# Minibinder mutants against the ribonuclease P protein component

The target is the ribonuclease P protein component from Alphaproteobacteria.

Target sequence: MRYNELGLVRLKRRVDFLRVARAGRRFAAPGLVLQVAEGQASGAGKGMEATVGIGFTASKKVGNAVARNRIKRRLRAAVTEVMPKHAAPHRDYVLIGRKATLRRSYADLLADLLTALRRTKSLAGEAETGAAL

Starting binder sequence: DEGDDDEDEIGDEIMRMWAREFLRYVRENRIRSPSALHRLLKRYQEADLEEMLEFMREVAEDEEDRRLIDRALEALQQ

Backbone model:
């Protein structure tokens, strides 16, 4: 049952990736780096009640194009499983693949993502008190 | 999708941006030892210090910084 699940909107523009990176809230887990910024109007006023922006990237240092595509596919799978249920709404997220993303077990990638959400204060329910920050 | 090469260039740019920020902190806080540099990176929760140090080495503009980074990379082998 998937009630309360967020809609995921793909971030594609360079300006959105850089905005999220410059926001300064990040966590570097063994299998991925998560960056978080306040939800801004990528699609401002579009009426998506509970959506989040998600961007994926991987440095060319992590491997050739085949390796980078596999890394991004693994991250997309983890995001699709975790983020609709667990991510705080009204935020934009960027996931950066690492060399270890390729070799880390899928279960460990899921755990990395959950940990990163918690460490960036981006778990749904735990982040609802933004006034305390 | 196979057409996402532009996203990979953005990833390099983001990592270089952070590397420059860490070098700025090194300069401003006069970090001069490998152990102090490791502690800085760990404070920002870098799980793979080698990867970030390699980006820092790539973007470093003076030899003093590069030597510090090289020593920090060598110290990781300990």
């Amino acid at each position: 049952m998937r009630y309360n699940e967020l809609g995921l909107v793909r971030l594609k523009r360079r300006v959105d990736f850089l905005r999220v990176a410059r926001a300064g809230r990040r966590f570097a887990a063994p299998g991925l780096v998560l960056q978080v910024a306040e939800g801004q109007a990528s699609g401002a006023g579009k009426g998506m009640e509970a959506t989040v922006g998600i961007g994926f990237t991987a440095s060319k240092k992590v491997g050739n194009a085949v390796a980078r595509n596999r890394i991004k596919r693994r991250l997309r799978a983890a995001v699709t499983e975790v983020m609709p249920k667990h991510a705080a709404p009204h935020r934009d997220y960027v996931l950066i693949g690492r060399k270890a993303t390729l070799r880390r077990s899928y279960a460990d990638l899921l755990a990395d993502l959950l940990t990163a959400l918690r460490r960036t204060k981006s778990l749904a329910g735990e982040a609802e008190t933004g006034a305390a920050l | 999708d196979e057409g996402d090469d532009d996203e990979d260039e953005i990833g390099d740019e983001i990592m270089r941006m952070w590397a420059r920020e860490f070098l700025r902190y090194v300069r401003e806080n006069r970090i001069r030892s490998p152990s102090a540099l490791h502690r800085l990176l760990k404070r920002y929760q870098e799980a793979d210090l080698e990867e970030m140090l390699e980006f820092m080495r790539e973007v470093a503009e003076d030899e003093e910084d590069r030597r510090l980074i090289d020593r920090a990379l060598e110290a990781l082998q300990q």

All structures and binding outcomes here are computed predictions, not laboratory measurements.

## Met17 to Arg

What happens when Met17, in the binder's first helix, becomes Arg? Predicted binding is weaker, so Met stays. Met rests against the target's Ala21 and Arg22, whereas Arg cannot be placed reliably. A positive charge may be unwelcome beside Arg22.

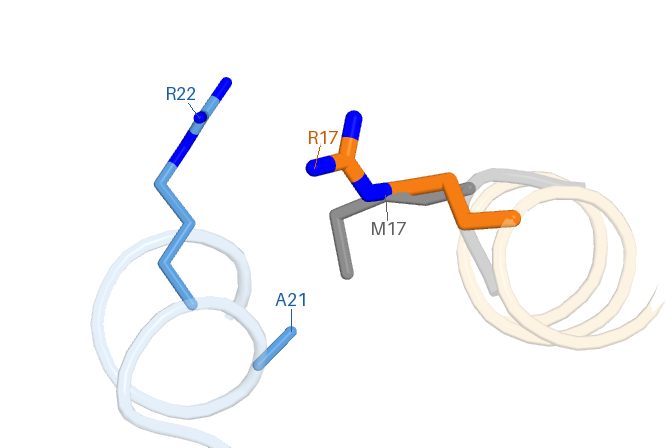
Met17 (gray) to Arg (orange), with the target's Ala21 and Arg22 in blue. These views use one predicted model apiece and draw its polar contacts as dashes; the text counts only contacts that most of the models share.

## Glu2 to Gly

Does changing the binder's loop residue Glu2 to Gly matter? Computed binding holds level, and the mutation is dropped. Glu only grazes the target's Asn69 and Gly finds no lasting partner, so there seems little to lose.

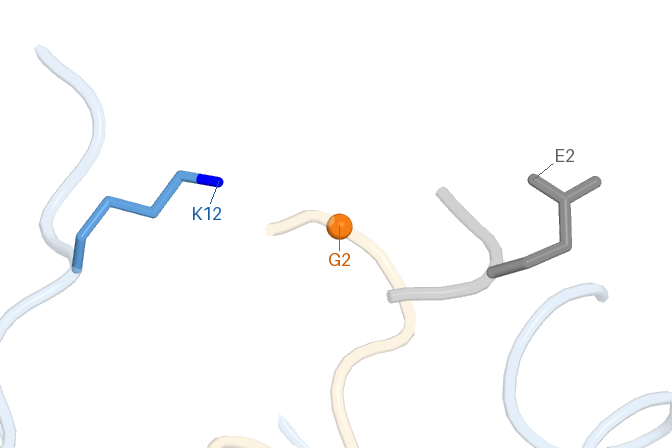
Glu2 to Gly near target Lys12, with the old binder overlaid on the new pose.

## Glu7 to Gly and Glu58 to Leu

What about Gly at 7 in the first helix and Leu at 58 in the third? The mutant is comparable by the score and is not kept. Position 7 loses salt bridges to the target's Arg10 and Lys72 but retains its backbone hydrogen bond to Thr57, suggesting those bridges are dispensable. Position 58 gives up only a faint contact with target Lys61.

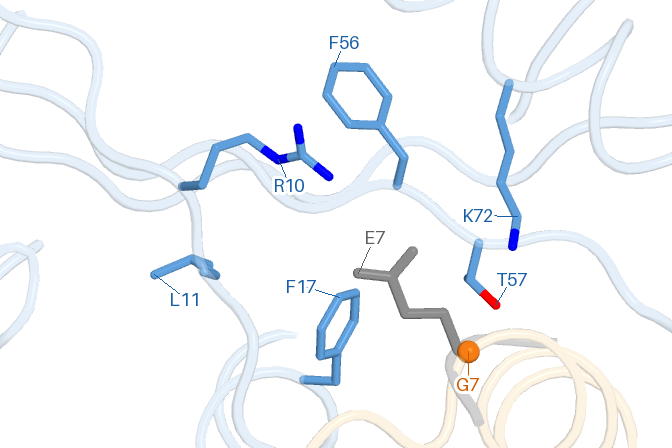
Glu7 to Gly, with target Arg10, Thr57 and Lys72.

## Glu51 to Gln and Glu58 to Thr

Suppose these third-helix acids become neutral Gln and Thr? Predicted binding hardly moves, and both acids stay. Gln51 gives up a salt bridge to the target's Arg98 and just brushes Val62, while Thr58 has no persistent contact. This bridge also appears expendable.

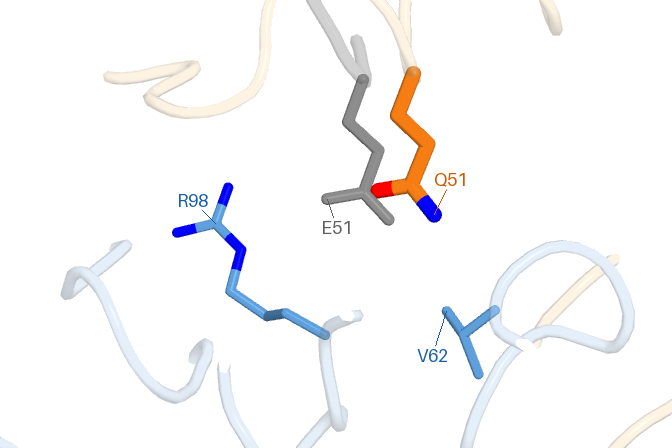
Glu51 to Gln, with target Val62 and Arg98.

## Asp12 to Glu

How does lengthening first-helix Asp12 to Glu play out? Computed binding is much the same, so Asp remains. Glu keeps the hydrogen bond to the backbone of target Lys60 but leans against Ser59 instead of hydrogen bonding to it. Binder Asp8 gains contacts with target Ala58, possibly compensating.

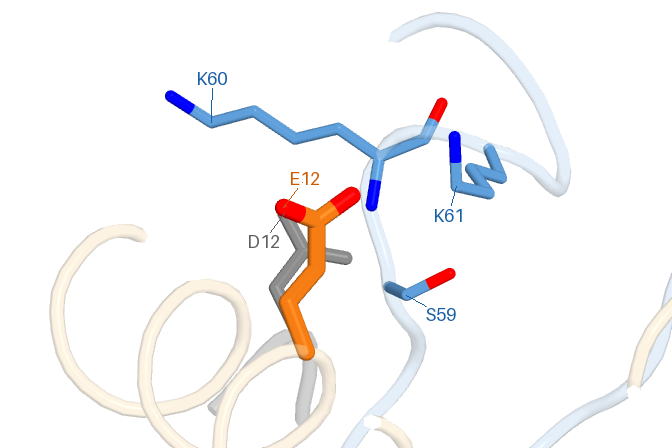
Asp12 to Glu, with target Ser59, Lys60 and Lys61.

## Glu7 to Ala and Glu13 to Asp

What if these first-helix side chains shorten to Ala and Asp? The result is roughly a tie by the score, and neither is adopted. Like Gly, Ala7 retains only the backbone bond to target Thr57. Asp13 loses touch with target Leu18 but preserves the salt bridge to Arg14.

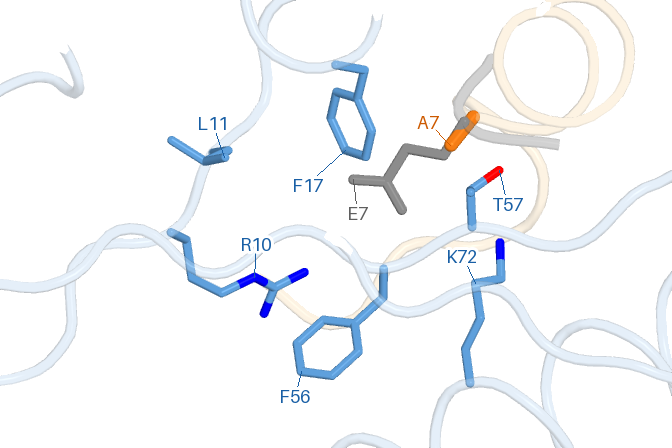
Glu7 to Ala, with target Arg10, Thr57 and Lys72.

## Met17 to Phe and Trp18 to Tyr

How do Phe17 and Tyr18 fare together in the first helix? Predicted binding is similar, leaving the starting design in place. Phe touches target Arg22 but not Ala21. Tyr still lies against target Arg26 and now hydrogen bonds to Gln35, but loses Ile96.

Elsewhere, hydrogen bonds to target Thr57 and Ser59 disappear while binder Gln45 and Asp48 gain contacts, so gains and losses may cancel.

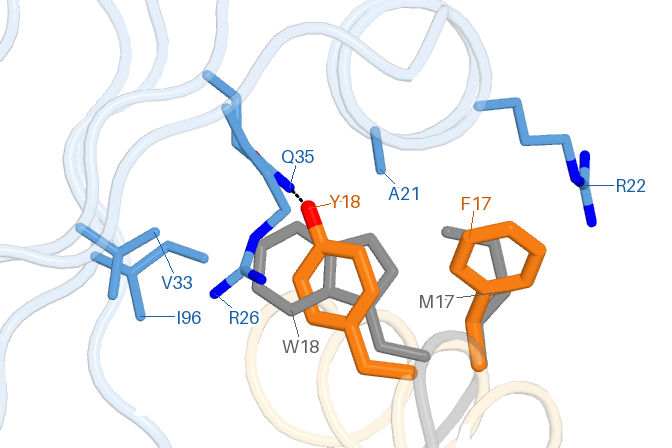
Met17 to Phe and Trp18 to Tyr, with target Ala21, Arg22, Arg26, Gln35 and Ile96.

## Glu51 to Ile

What does hydrophobic Ile do at third-helix position 51? Computed binding goes up sharply, making this the best design so far. The salt bridge to target Arg98 gives way to packing against Lys61 and Lys99. The first helix also gains contacts with target Ala58 and Leu18 and loses bonds to Thr57 and Lys72.

Gln removed the same charge without benefit, so the likely advantage is Ile's nonpolar surface against the lysines' long carbon chains.

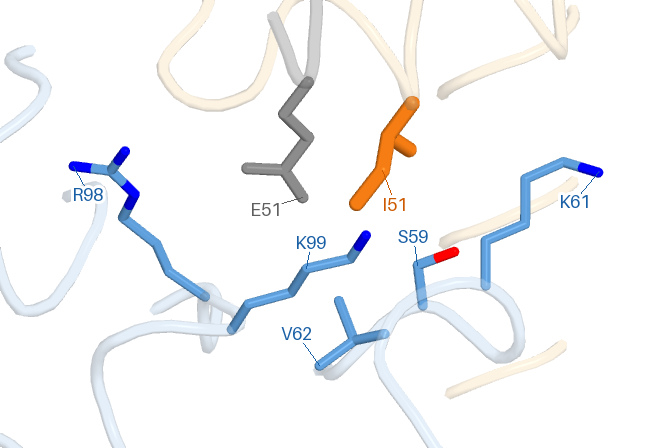
Glu51 to Ile, with target Lys61, Arg98 and Lys99.

## Phe22 to Tyr and Glu50 to Asp

What follows from Tyr22 in the first helix and Asp50 in the third? Predicted binding is stronger, and both are carried forward. Neither ring at 22 makes a lasting target contact, and either acid at 50 pairs with target Lys99, so direct contacts do not explain the gain.

Binder Asp8 newly touches target Lys60, and binder Asp48 hydrogen bonds to the backbone of target Lys99. These may help, but neither mutation can be credited alone.

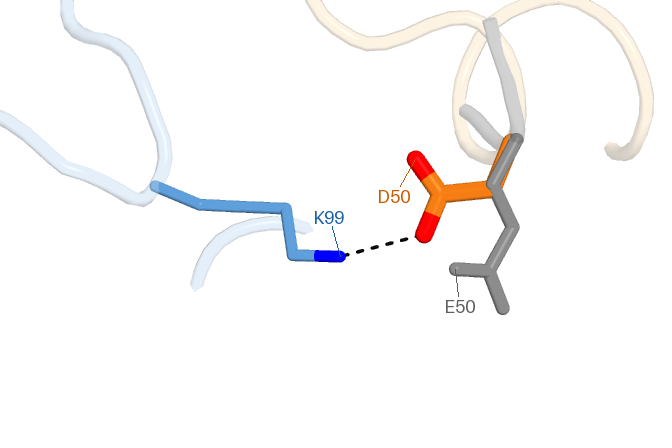
Glu50 to Asp, with target Lys99.

## Asp5 to Glu and Asp48 to Gly

And if first-helix Asp5 becomes Glu while loop Asp48 becomes Gly? The mutant is inferior by the score and is set aside. Glu5 loses the salt bridge to target Arg68. Gly48 loses both the bridge to target Arg98 and the bond to Lys99's backbone, and nearby binder Gln45 sheds contacts too. Either mutation could be responsible.

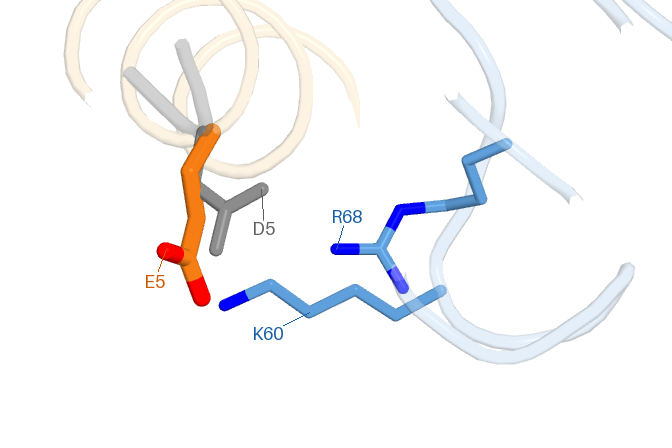
Asp5 to Glu, with target Lys60 and Arg68.

## Glu7 to Ile and Gln45 to Gly

How does the binder respond to Ile at 7 and Gly at loop position 45? Computed binding goes up, and both join the best design so far. Ile7 drops the bridge to target Arg10, packs against Phe17 and Thr57, and restores the backbone bond to Thr57. Gly45 trades contacts with target Arg26, Phe27 and Ala28 for a backbone bond to Arg98.

Binder Asp8 and Gly11 also gain bonds to target Thr57. Ile may offer packing that Gly and Ala could not, though its effect is not isolated.

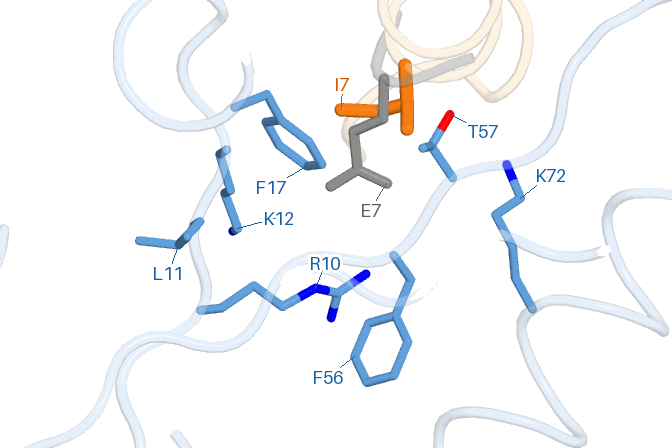
Glu7 to Ile, with target Arg10, Phe17 and Thr57.

## Glu13 to Arg

What does reversing the charge of Glu13 with Arg do? Predicted binding weakens, so Glu stays. Arg reaches target Leu18, but the salt bridge to Arg14 becomes a meeting of positive charges. Repulsion is a plausible cause, consistent with Asp being tolerated earlier.

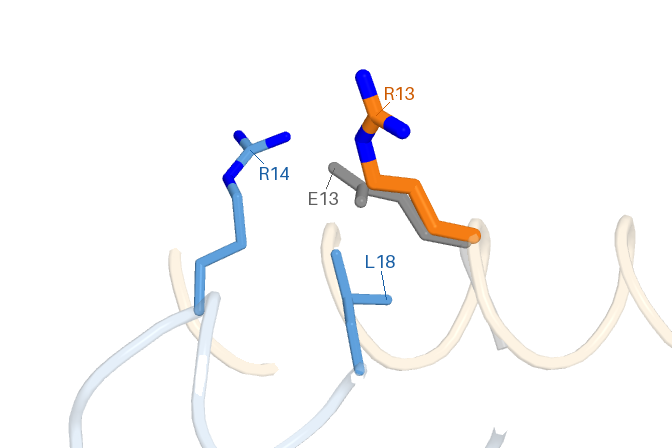
Glu13 to Arg, with target Arg14 and Leu18.

## Asp12 to His and Trp18 to Thr

Where do His12 and Thr18 leave the design? Computed binding goes down steeply, and both are discarded. His loses the hydrogen bonds to target Ser59 and Lys60, while small Thr scarcely reaches Arg26. Binder Asp8 also loses its bonds to target Thr57 and Ala58. The first helix seems to loosen at several points, and the blame cannot be divided.

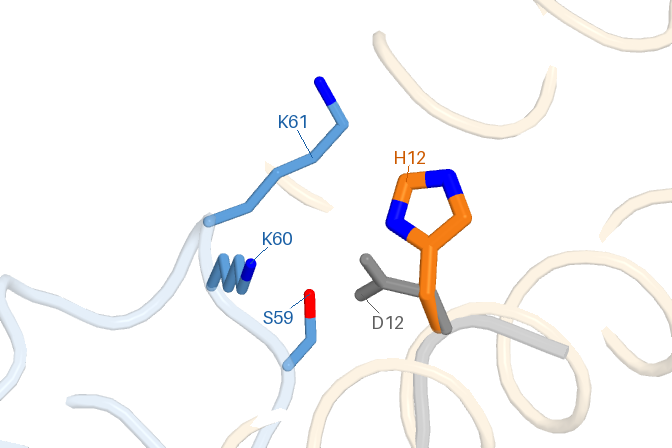
Asp12 to His, with target Ser59, Lys60 and Lys61.

## Asp8 to Glu and Glu54 to Gln

What comes of Glu8 in the first helix and Gln54 in the third? The mutant is about equal by the score and is not retained. Of Asp8's many target partners, Glu keeps only Arg68. Gln54 replaces a salt bridge to target Lys61 with a hydrogen bond. The contacts do not explain why these losses cost so little.

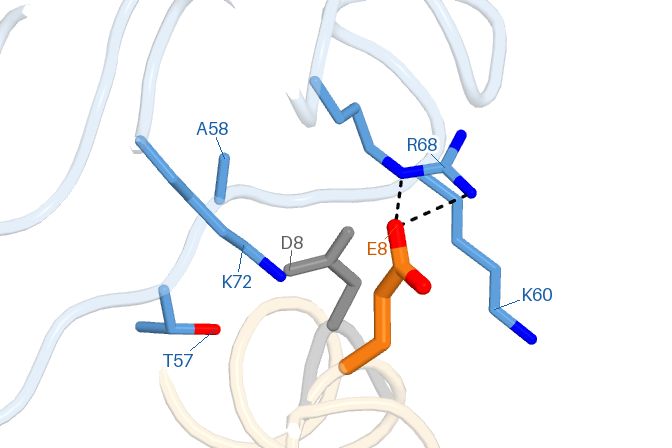
Asp8 to Glu, with target Thr57, Ala58, Arg68 and Lys72.

## Asp12 to Glu, revisited

How does Glu12 behave in the best design so far? This time predicted binding is weaker, and Asp is kept. Glu preserves the hydrogen bonds to target Ser59 and Lys60, but its packing shifts from Lys60 to Ser59. The same shift was harmless earlier, so the cost of the extra length probably depends on the surrounding design.

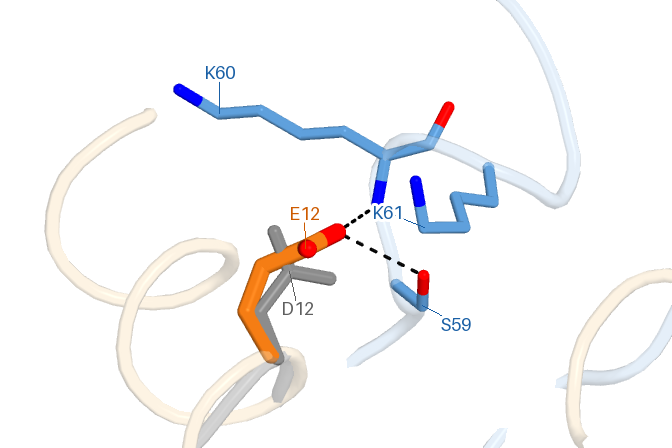
Asp12 to Glu, with target Ser59, Lys60 and Lys61.

## Glu2 to Asp and Asp48 to Gly

What is the effect of Asp2 and Gly48, both in loops? The mutant is far inferior by the score and is dropped. Position 2 has no stable target contact either way. Gly48 loses its hold on target Lys99, and the binder's Gly45 bond and Glu54 salt bridge vanish too.

Both Gly48 mutants lose ground, suggesting that Asp48 anchors its loop, although it never changes alone.

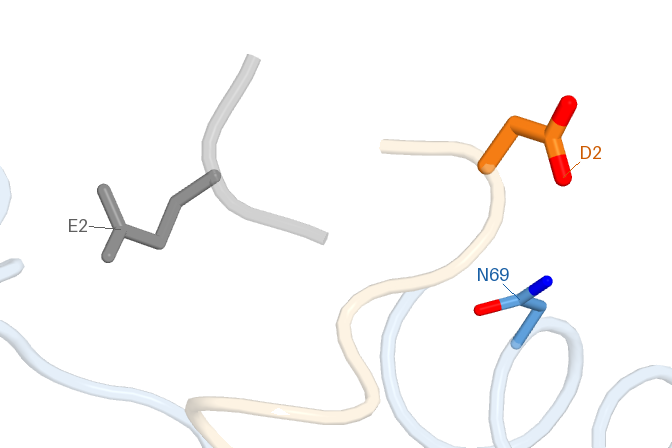
Glu2 to Asp near target Asn69, with the old binder overlaid on the new pose.

## Glu2 to Trp

Does bulky Trp at position 2 make a difference? Computed binding is essentially unchanged, and Glu remains. Neither residue engages the target consistently.

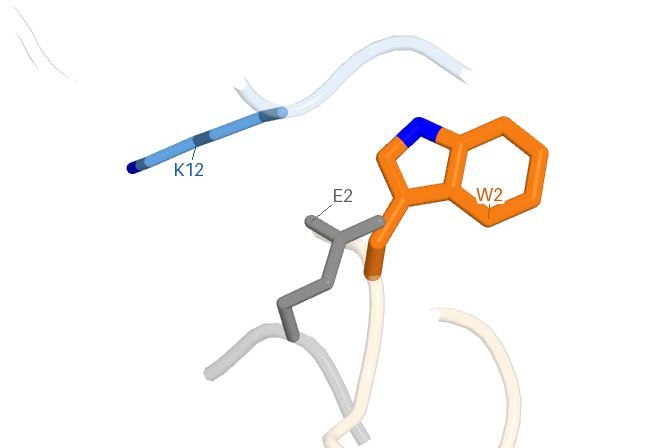
Glu2 to Trp, with target Lys12.

## The overall best design

The best design combines Glu7 to Ile, Phe22 to Tyr, Gln45 to Gly, Glu50 to Asp and Glu51 to Ile. Its predicted binding is far stronger than the starting design's, and its interface is modelled with confidence.

Final binder sequence: DEGDDDIDEIGDEIMRMWAREYLRYVRENRIRSPSALHRLLKRYGEADLDIMLEFMREVAEDEEDRRLIDRALEALQQ

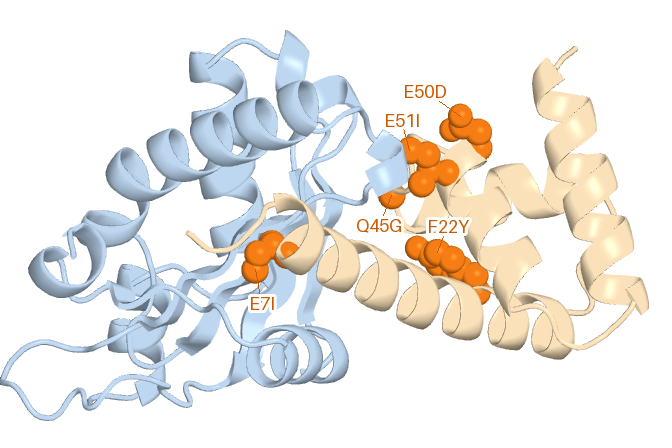
The final complex, with the target pale blue, the binder pale orange and the mutated side chains as orange spheres.

## What this target wants

The predictions favor an acidic binder with well-placed nonpolar side chains against this Arg- and Lys-rich surface. The clearest preference is Ile51, against the target's Lys61, Val62 and Lys99. Ile7 with Gly45, and Tyr22 with Asp50, are supported only as pairs.

They also favor a short acid at binder position 12 for target Ser59 and Lys60, an acid at 13 for target Arg14, and probably Asp48 for target Lys99. Binder Asp5 and Asp8 pair with target Arg68. An uncharged hydrophobic residue suits position 17, and an aromatic ring seems to suit 18.

The predictions argue against Arg at binder positions 13 and 17 and against lengthening Asp12, while paired mutations cast doubt on His12, Thr18 and Gly48. A salt bridge need not be kept for its own sake: those at binder positions 7 and 51 are lost with no evident cost to predicted binding.